Shaping a nanobody against a RelE/ParE family toxin

The target is a RelE/ParE family toxin from a type II toxin-antitoxin system. The site addressed here combines a helical surface, a stretch of strand and nearby loops, with aromatic side chains lying among charged ones.

The target sequence is: MKVIEWLGSSRADVRAFPEYARIEAGWQLELVQRGDDPDDWKPMQIVGAGVREIRVREASGAFRVIYLATLEDRVLVLHAFQKKTQATSKKDLDLAAQRLKRWKAER

The binder is a nanobody, which starts as: QVQLQESGGGLVQAGGSLRLSCTTSGFTRSIYVISWFRQAPGEEREFVGAIKFYSISTYYADSVKGRFTISRDNAKNTFYLQMNSLKTEDTAVYYCAANELGRKLSFSESSYAYWGQGTQVTVSS

Predicted complex (target, then binder):
Amino acid sequence: MKVIEWLGSSRADVRAFPEYARIEAGWQLELVQRGDDPDDWKPMQIVGAGVREIRVREASGAFRVIYLATLEDRVLVLHAFQKKTQATSKKDLDLAAQRLKRWKAER
Amino acid sequence: QVQLQESGGGLVQAGGSLRLSCTTSGFTRSIYVISWFRQAPGEEREFVGAIKFYSISTYYADSVKGRFTISRDNAKNTFYLQMNSLKTEDTAVYYCAANELGRKLSFSESSYAYWGQGTQVTVSS
């Protein structure tokens, strides 16, 4: 079972989701740790190759967890946020990309 | 333990509407997915639709998409199946079922641990 490596504030951001969204996001990340796909996800090639977005719909809004799927030993969580508009904001995409770039440079 | 009880079945004319209810009781925090299945005489039980407990995500069989809607009343621990534009082919016993946390999302009846007793829906021409 893969370990989770949380980049920046991503762990705190997931923990701050409303209760149901937090539980669902945690469950989806556990599936990914087991080597399974999340129930509802899409590729996020604009952030990087192998990057995916877990999609959580909850009564209070739409929530997203951006992660790198291709590591054998870990799940790299790049960013977590609530969507404020129908489109994922440039700010959120840029933050995820910046965290991934920094992580790659530090290895 | 989770208990499920369906209600709202009956006789309805083709083109009509009917709303089924599934009331949940017991230890409901273990529920991951609530689903509706149906079984016509002489046929296997088939998936109708599902709703995730910790989200608003819903899923439907192709045969009912656009006609059936699943919703939830959290205050009453009740899940609804709104059936519109009913056809004679929709005649069946309708069951609600629950899957537990720790399982992957599935629409196969074998993945569901808890079942109601069923409610008859009959659509006449």

Every structure and binding outcome below comes from computation, and none has been checked by experiment. Residues are numbered sequentially along each chain, without an antibody numbering scheme.

In the starting model, binder Y32 in CDR1 rests against target W27 and hydrogen bonds to W27, Q28 and D39. The other binding loops supply the rest of the interface, with K52, Y54 and I56 in CDR2 and L105 in CDR3. Each variant makes one replacement in the binder and is compared with the baseline, the best design so far.

What does Y54D, an aspartate for a tyrosine in CDR2, do? Result: predicted binding is reduced. The tyrosine lies against Y20 and I23 on the target's helical surface, while the aspartate variant cannot be placed with confidence. A short, charged side chain is probably a poor partner for this hydrophobic patch.

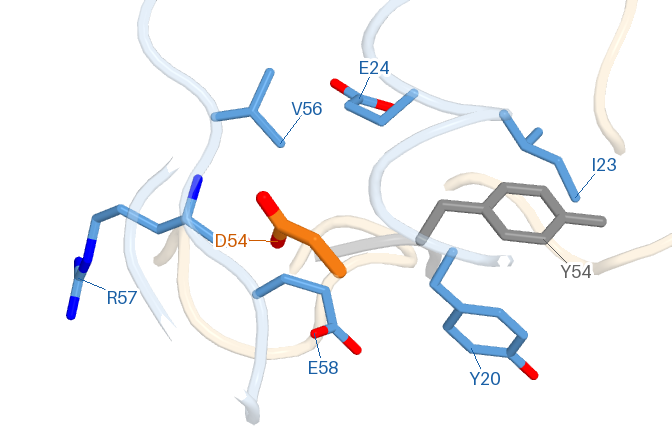
Y54D is laid onto the baseline pose, with the old side chain gray, the new one orange and target residues, including Y20, I23 and E24, blue. The close-ups each come from a single predicted structure, whose polar contacts are dashed; the text goes by what most predictions agree on, which may be fewer bonds.

How does proline fare in CDR2, as I56P? Result: the variant ranks far worse. The isoleucine contacts target R57, E58 and A59, and its backbone hydrogen bonds to that of R57. With proline, no reliable binding arrangement emerges. Proline lacks an amide hydrogen and restricts the backbone, either of which could upset pairing with the target strand.

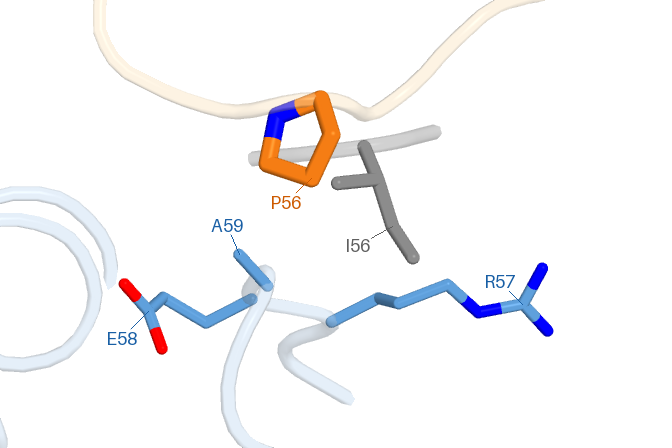
I56P is shown with target R57, E58 and A59.

What about an aromatic ring there, with I56Y? Result: computed binding goes down. The model no longer settles on a pose, leaving the contacts with target R57, E58 and A59 in doubt. Tyrosine keeps the amide hydrogen, so the difficulty may lie in fitting its larger side chain beside the strand.

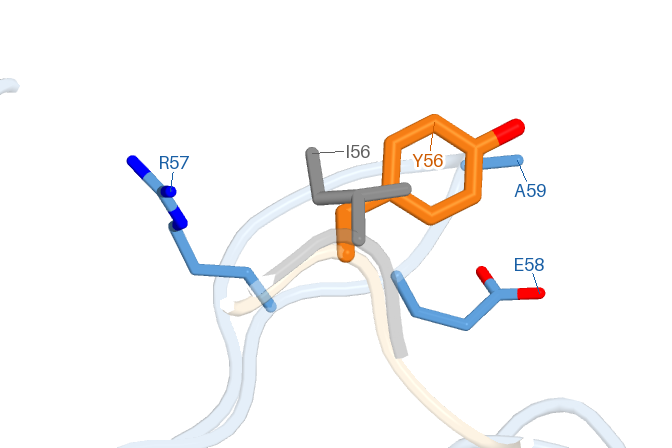
I56Y appears beside target R57, E58 and A59.

In CDR3, what is the effect of K104I? Result: this is a poorer predicted binder. The lysine only grazes target D36 and D37, yet the placement becomes uncertain with isoleucine. A positive charge may help near these acidic residues even without close contact, and a hydrocarbon side chain offers no such attraction.

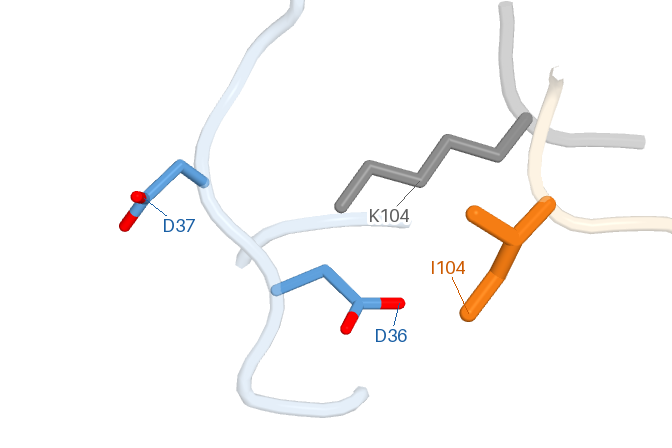
K104I is overlaid on the baseline pose near target D36 and D37.

Does exchanging isomers in CDR2, through I56L, matter? Result: predicted binding is greatly reduced. Isoleucine's fit along target R57, E58 and A59 gives way to an unresolved pose. Leucine is the same size and similarly hydrophobic, but branches farther from the backbone. This suggests that shape matters here, perhaps because isoleucine's beta branch favors the extended backbone used in strand pairing.

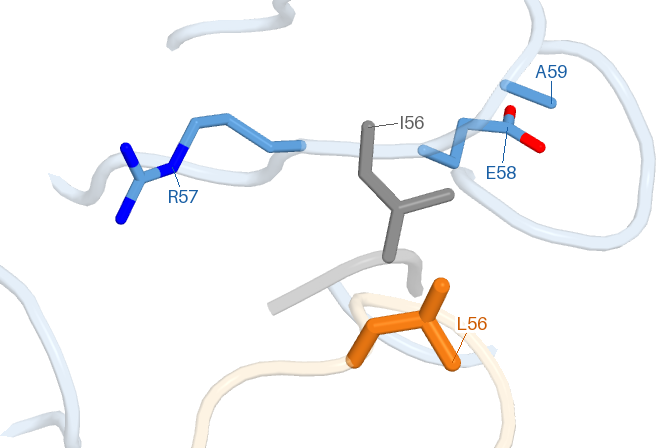
I56L is drawn with target R57, E58 and A59.

How does a negative charge at that position, I56E, compare? Result: the replacement is predicted to destabilize the complex. Glutamate could in principle pair with target R57, but it would also be near target E58, and no dependable pose supports such a pairing. Losing isoleucine's shape is again a plausible cause, though the contacts do not explain why glutamate and tyrosine cost less than leucine.

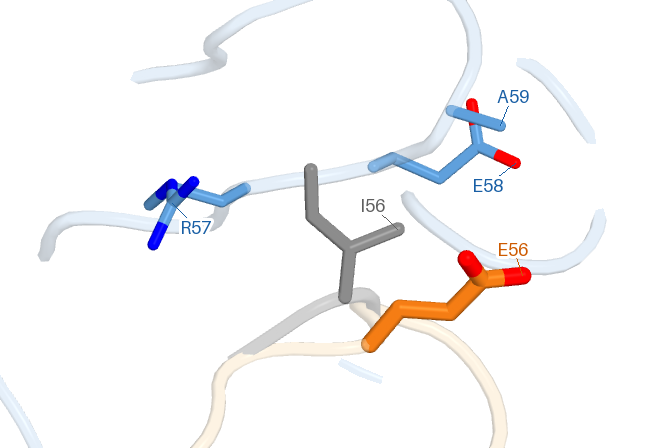
I56E is placed on the baseline pose beside target R57, E58 and A59.

What happens with L105N in CDR3? Result: computed binding goes down sharply. Leucine sits against target D39, and the asparagine variant has no well-defined position on the toxin. Although the neighbor is charged, the leucine probably contributes through size and fit, which a shorter polar side chain may not reproduce.

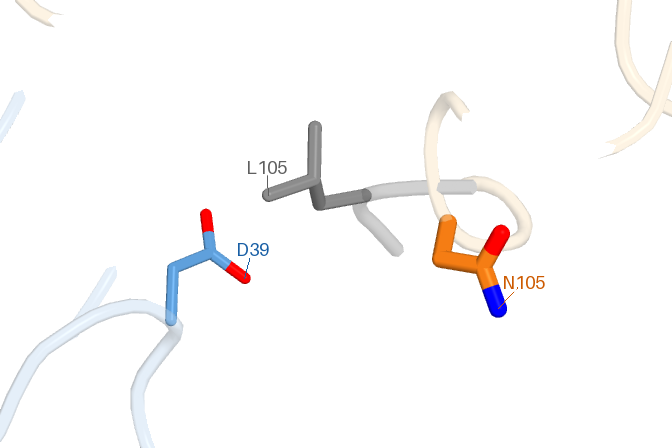
L105N is superimposed on the baseline pose with target D39.

And arginine in the same place, L105R? Result: it ranks worse than the baseline. Leucine's contact with target D39 is exchanged for an uncertain pose, despite the complementary charge. Arginine's charge or longer chain may explain why it costs less than asparagine, but neither seems to substitute for leucine's compact hydrophobic surface.

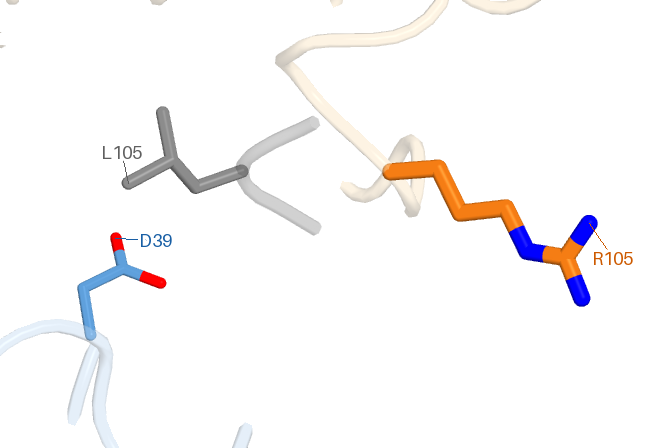
L105R is set onto the baseline pose next to target D39.

Back in CDR2, how does Y54H change things? Result: this is a much poorer predicted binder. Histidine retains a ring, but the model cannot confidently seat the variant, whereas tyrosine covers target Y20 and I23. As with aspartate, a smaller, more polar residue probably serves that patch less well. Why histidine fares worse than aspartate is not evident from the contacts.

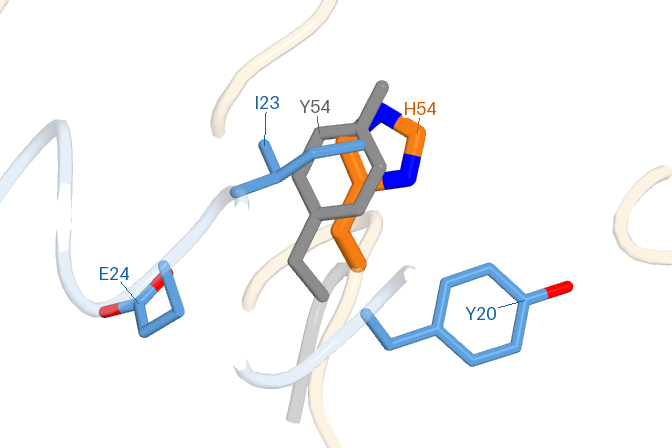
Y54H is shown with target Y20, I23 and E24.

What follows from trading a CDR2 lysine for phenylalanine, K52F? Result: the replacement is predicted to strongly destabilize the complex. The lysine forms salt bridges with target E24 and D39, linking a helix and a loop. Phenylalanine cannot make these, and the variant lacks a trustworthy pose. The likely problem is a nonpolar ring where the acidic groups previously had a positive partner.

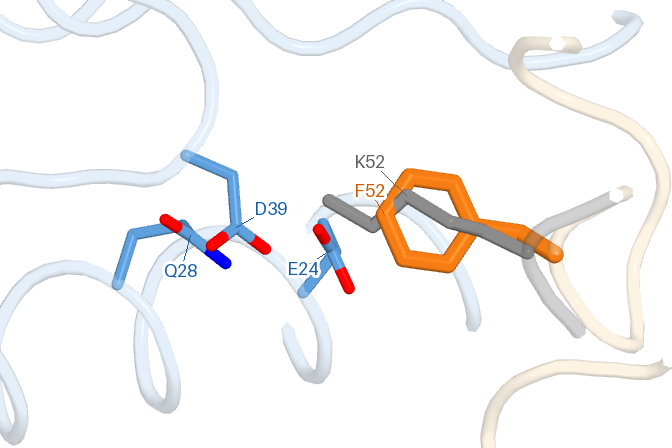
K52F is overlaid on the baseline pose among target E24, Q28 and D39.

How does a longer polar side chain in CDR2, S55Q, perform? Result: predicted binding is reduced. Serine makes only glancing contact with target R57, and with glutamine the docking becomes doubtful. The position lies between binder Y54 and I56, so added bulk may crowd a closely fitted part of the loop.

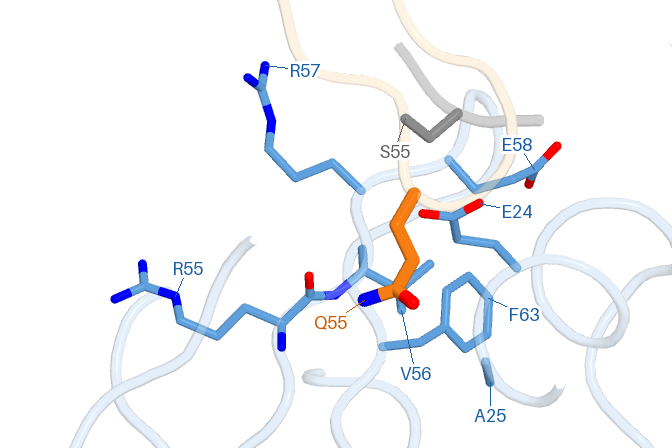
S55Q is laid onto the baseline pose, with target residues including E24, R55, V56, R57 and E58.

What does proline do in CDR3, as L101P? Result: predicted binding is essentially unchanged. Leucine has no consistent target contact in this baseline, while proline rests against target W27. Proline rings often sit well on aromatic surfaces, but this contact brings no clear net gain, and the replacement is not carried forward.

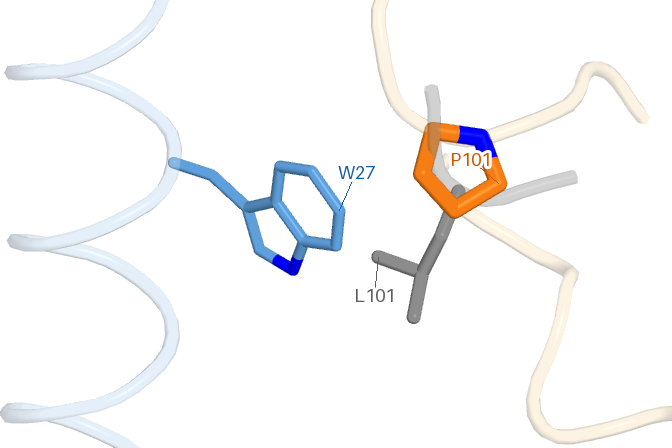
L101P appears with target W27.

How does a neutral polar residue in CDR3, from K104N, compare? Result: the variant ranks far worse. Lysine's light contact with target D36 and D37 gives way to an ill-defined complex. Both isoleucine and asparagine lose ground here, which points to the missing positive charge or reach, though it does not account for asparagine's larger penalty.

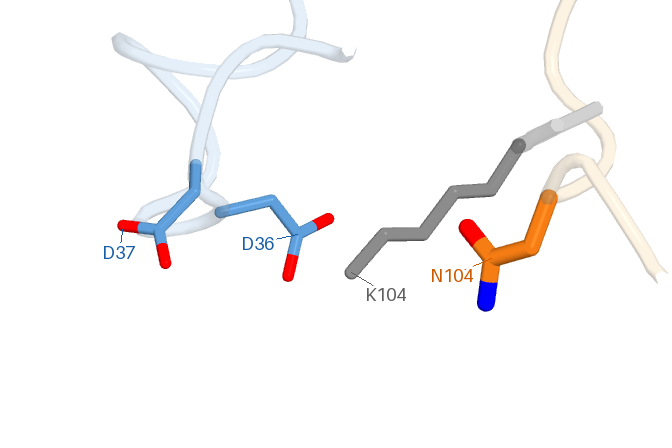
K104N is superimposed on the baseline pose by target D36 and D37.

What if a CDR3 glycine gains a side chain, through G102E? Result: computed binding goes down steeply. Glycine just brushes target W27 and R34, and the glutamate variant finds no convincing pose, even with that arginine nearby. There may be too little room for a side chain, or the loop may need a bend that glycine makes most easily.

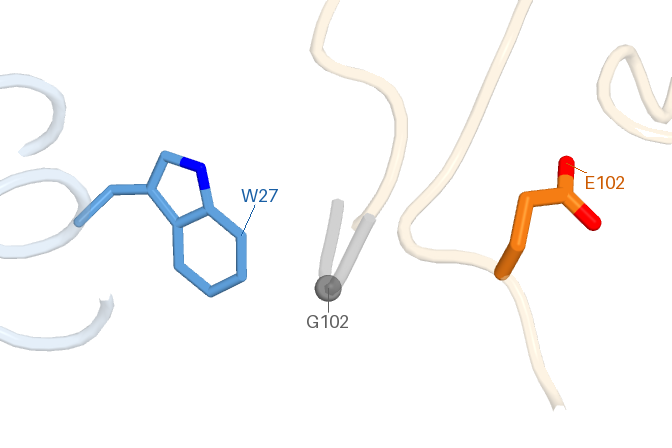
G102E is placed on the baseline pose near target W27.

What is the effect of N99L, near the beginning of CDR3? Result: predicted binding is greatly improved, and this variant becomes the baseline. Neither asparagine nor leucine keeps a contact with the target, but binder K104 now forms a salt bridge with target D36. The benefit therefore looks indirect. Leucine may settle CDR3 into a shape that presents the lysine to the acidic loop.

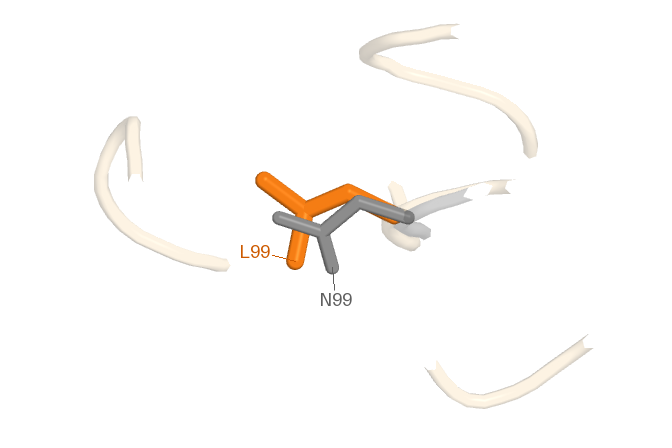
N99L is shown with no target residue close enough to draw.

With N99L in place, what does S108E do farther along CDR3? Result: the variant ranks about the same. Neither serine nor glutamate engages the target consistently, so the added charge presumably has little to act on. The baseline keeps its serine.

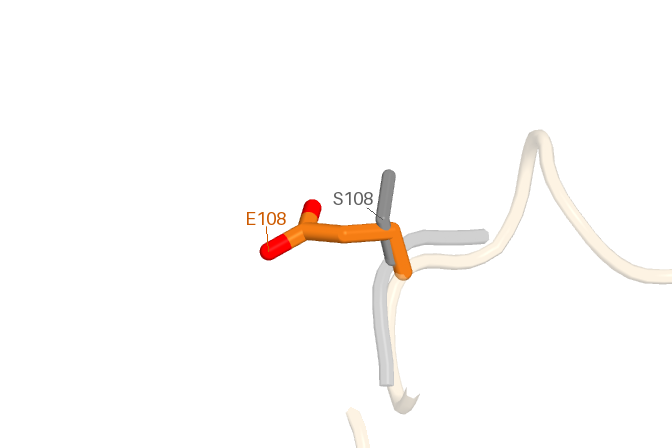
S108E is shown with no target residue within drawing range.

How does an acidic replacement in CDR2, S57D, fare? Result: this is a better predicted binder, and S57D joins N99L in the baseline. Binder position 57 makes only marginal contact with the target's R57, both before and after. Longer-range attraction between aspartate and arginine is a reasonable explanation, although the model shows no salt bridge between them.

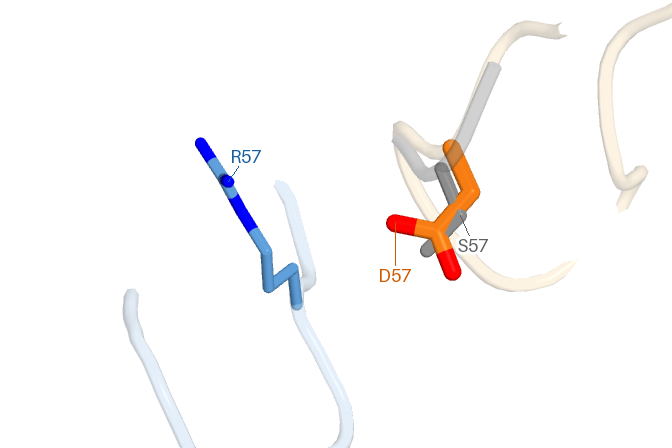
The binder's S57D is drawn with the target's R57.

What does reversing a charge in CDR2, with K52E, do to this baseline? Result: predicted binding is severely reduced, so the lysine stays. It bridges target E24 and D39, whereas the glutamate variant cannot be reliably positioned and would probably repel both. Together with K52F, this suggests that the site depends on a positive partner here.

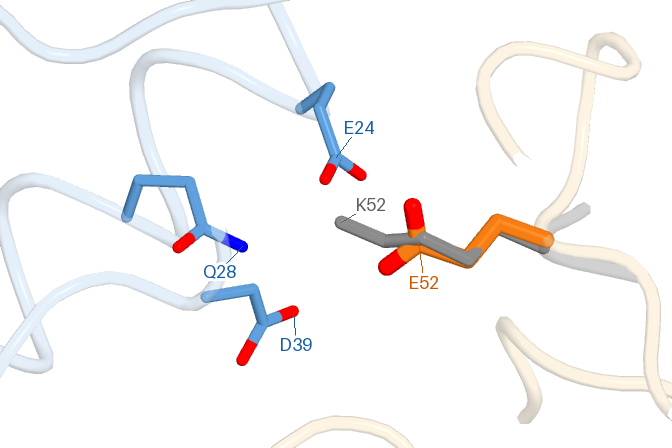
K52E is laid onto the baseline pose with target E24, Q28 and D39.

The best design overall carries N99L and S57D. It ranks far better than the starting nanobody, and its interface is predicted with confidence.

Its sequence is: QVQLQESGGGLVQAGGSLRLSCTTSGFTRSIYVISWFRQAPGEEREFVGAIKFYSIDTYYADSVKGRFTISRDNAKNTFYLQMNSLKTEDTAVYYCAALELGRKLSFSESSYAYWGQGTQVTVSS

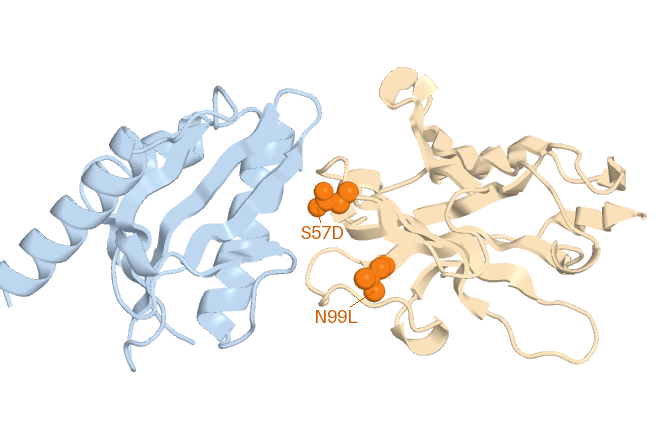
The whole final complex is shown with the target pale blue, the binder pale orange and the side chains changed by N99L and S57D as orange spheres.

The predictions favor a binder that meets this toxin's helical surface with aromatic rings and its acidic residues with lysines. In the final model, binder Y32 lies against target W27 and hydrogen bonds to Q28 and D39, though no variant tests replacing it. Binder Y54 covers target Y20, I23 and E24. Binder K52 forms salt bridges with target E24 and D39, and binder K104 does so with target D36.

Elsewhere, shape appears to matter most. Isoleucine is preferred at binder position 56, where the backbone pairs with the target strand, and leucine at 105, against target D39. Binder G102 hydrogen bonds through its backbone to target R34 in the final model, and binder L101 leans on target W27. Around these contacts, the predictions favor a hydrophobic leucine at 99, probably to support CDR3, and an aspartate at 57, near the target's arginine.

The changes to avoid, on this computed evidence, are removing the positive charge at binder 52 or 104, putting smaller polar residues at 54, making 105 polar, adding bulk at 55 or 102, and altering the isoleucine at 56, even to leucine.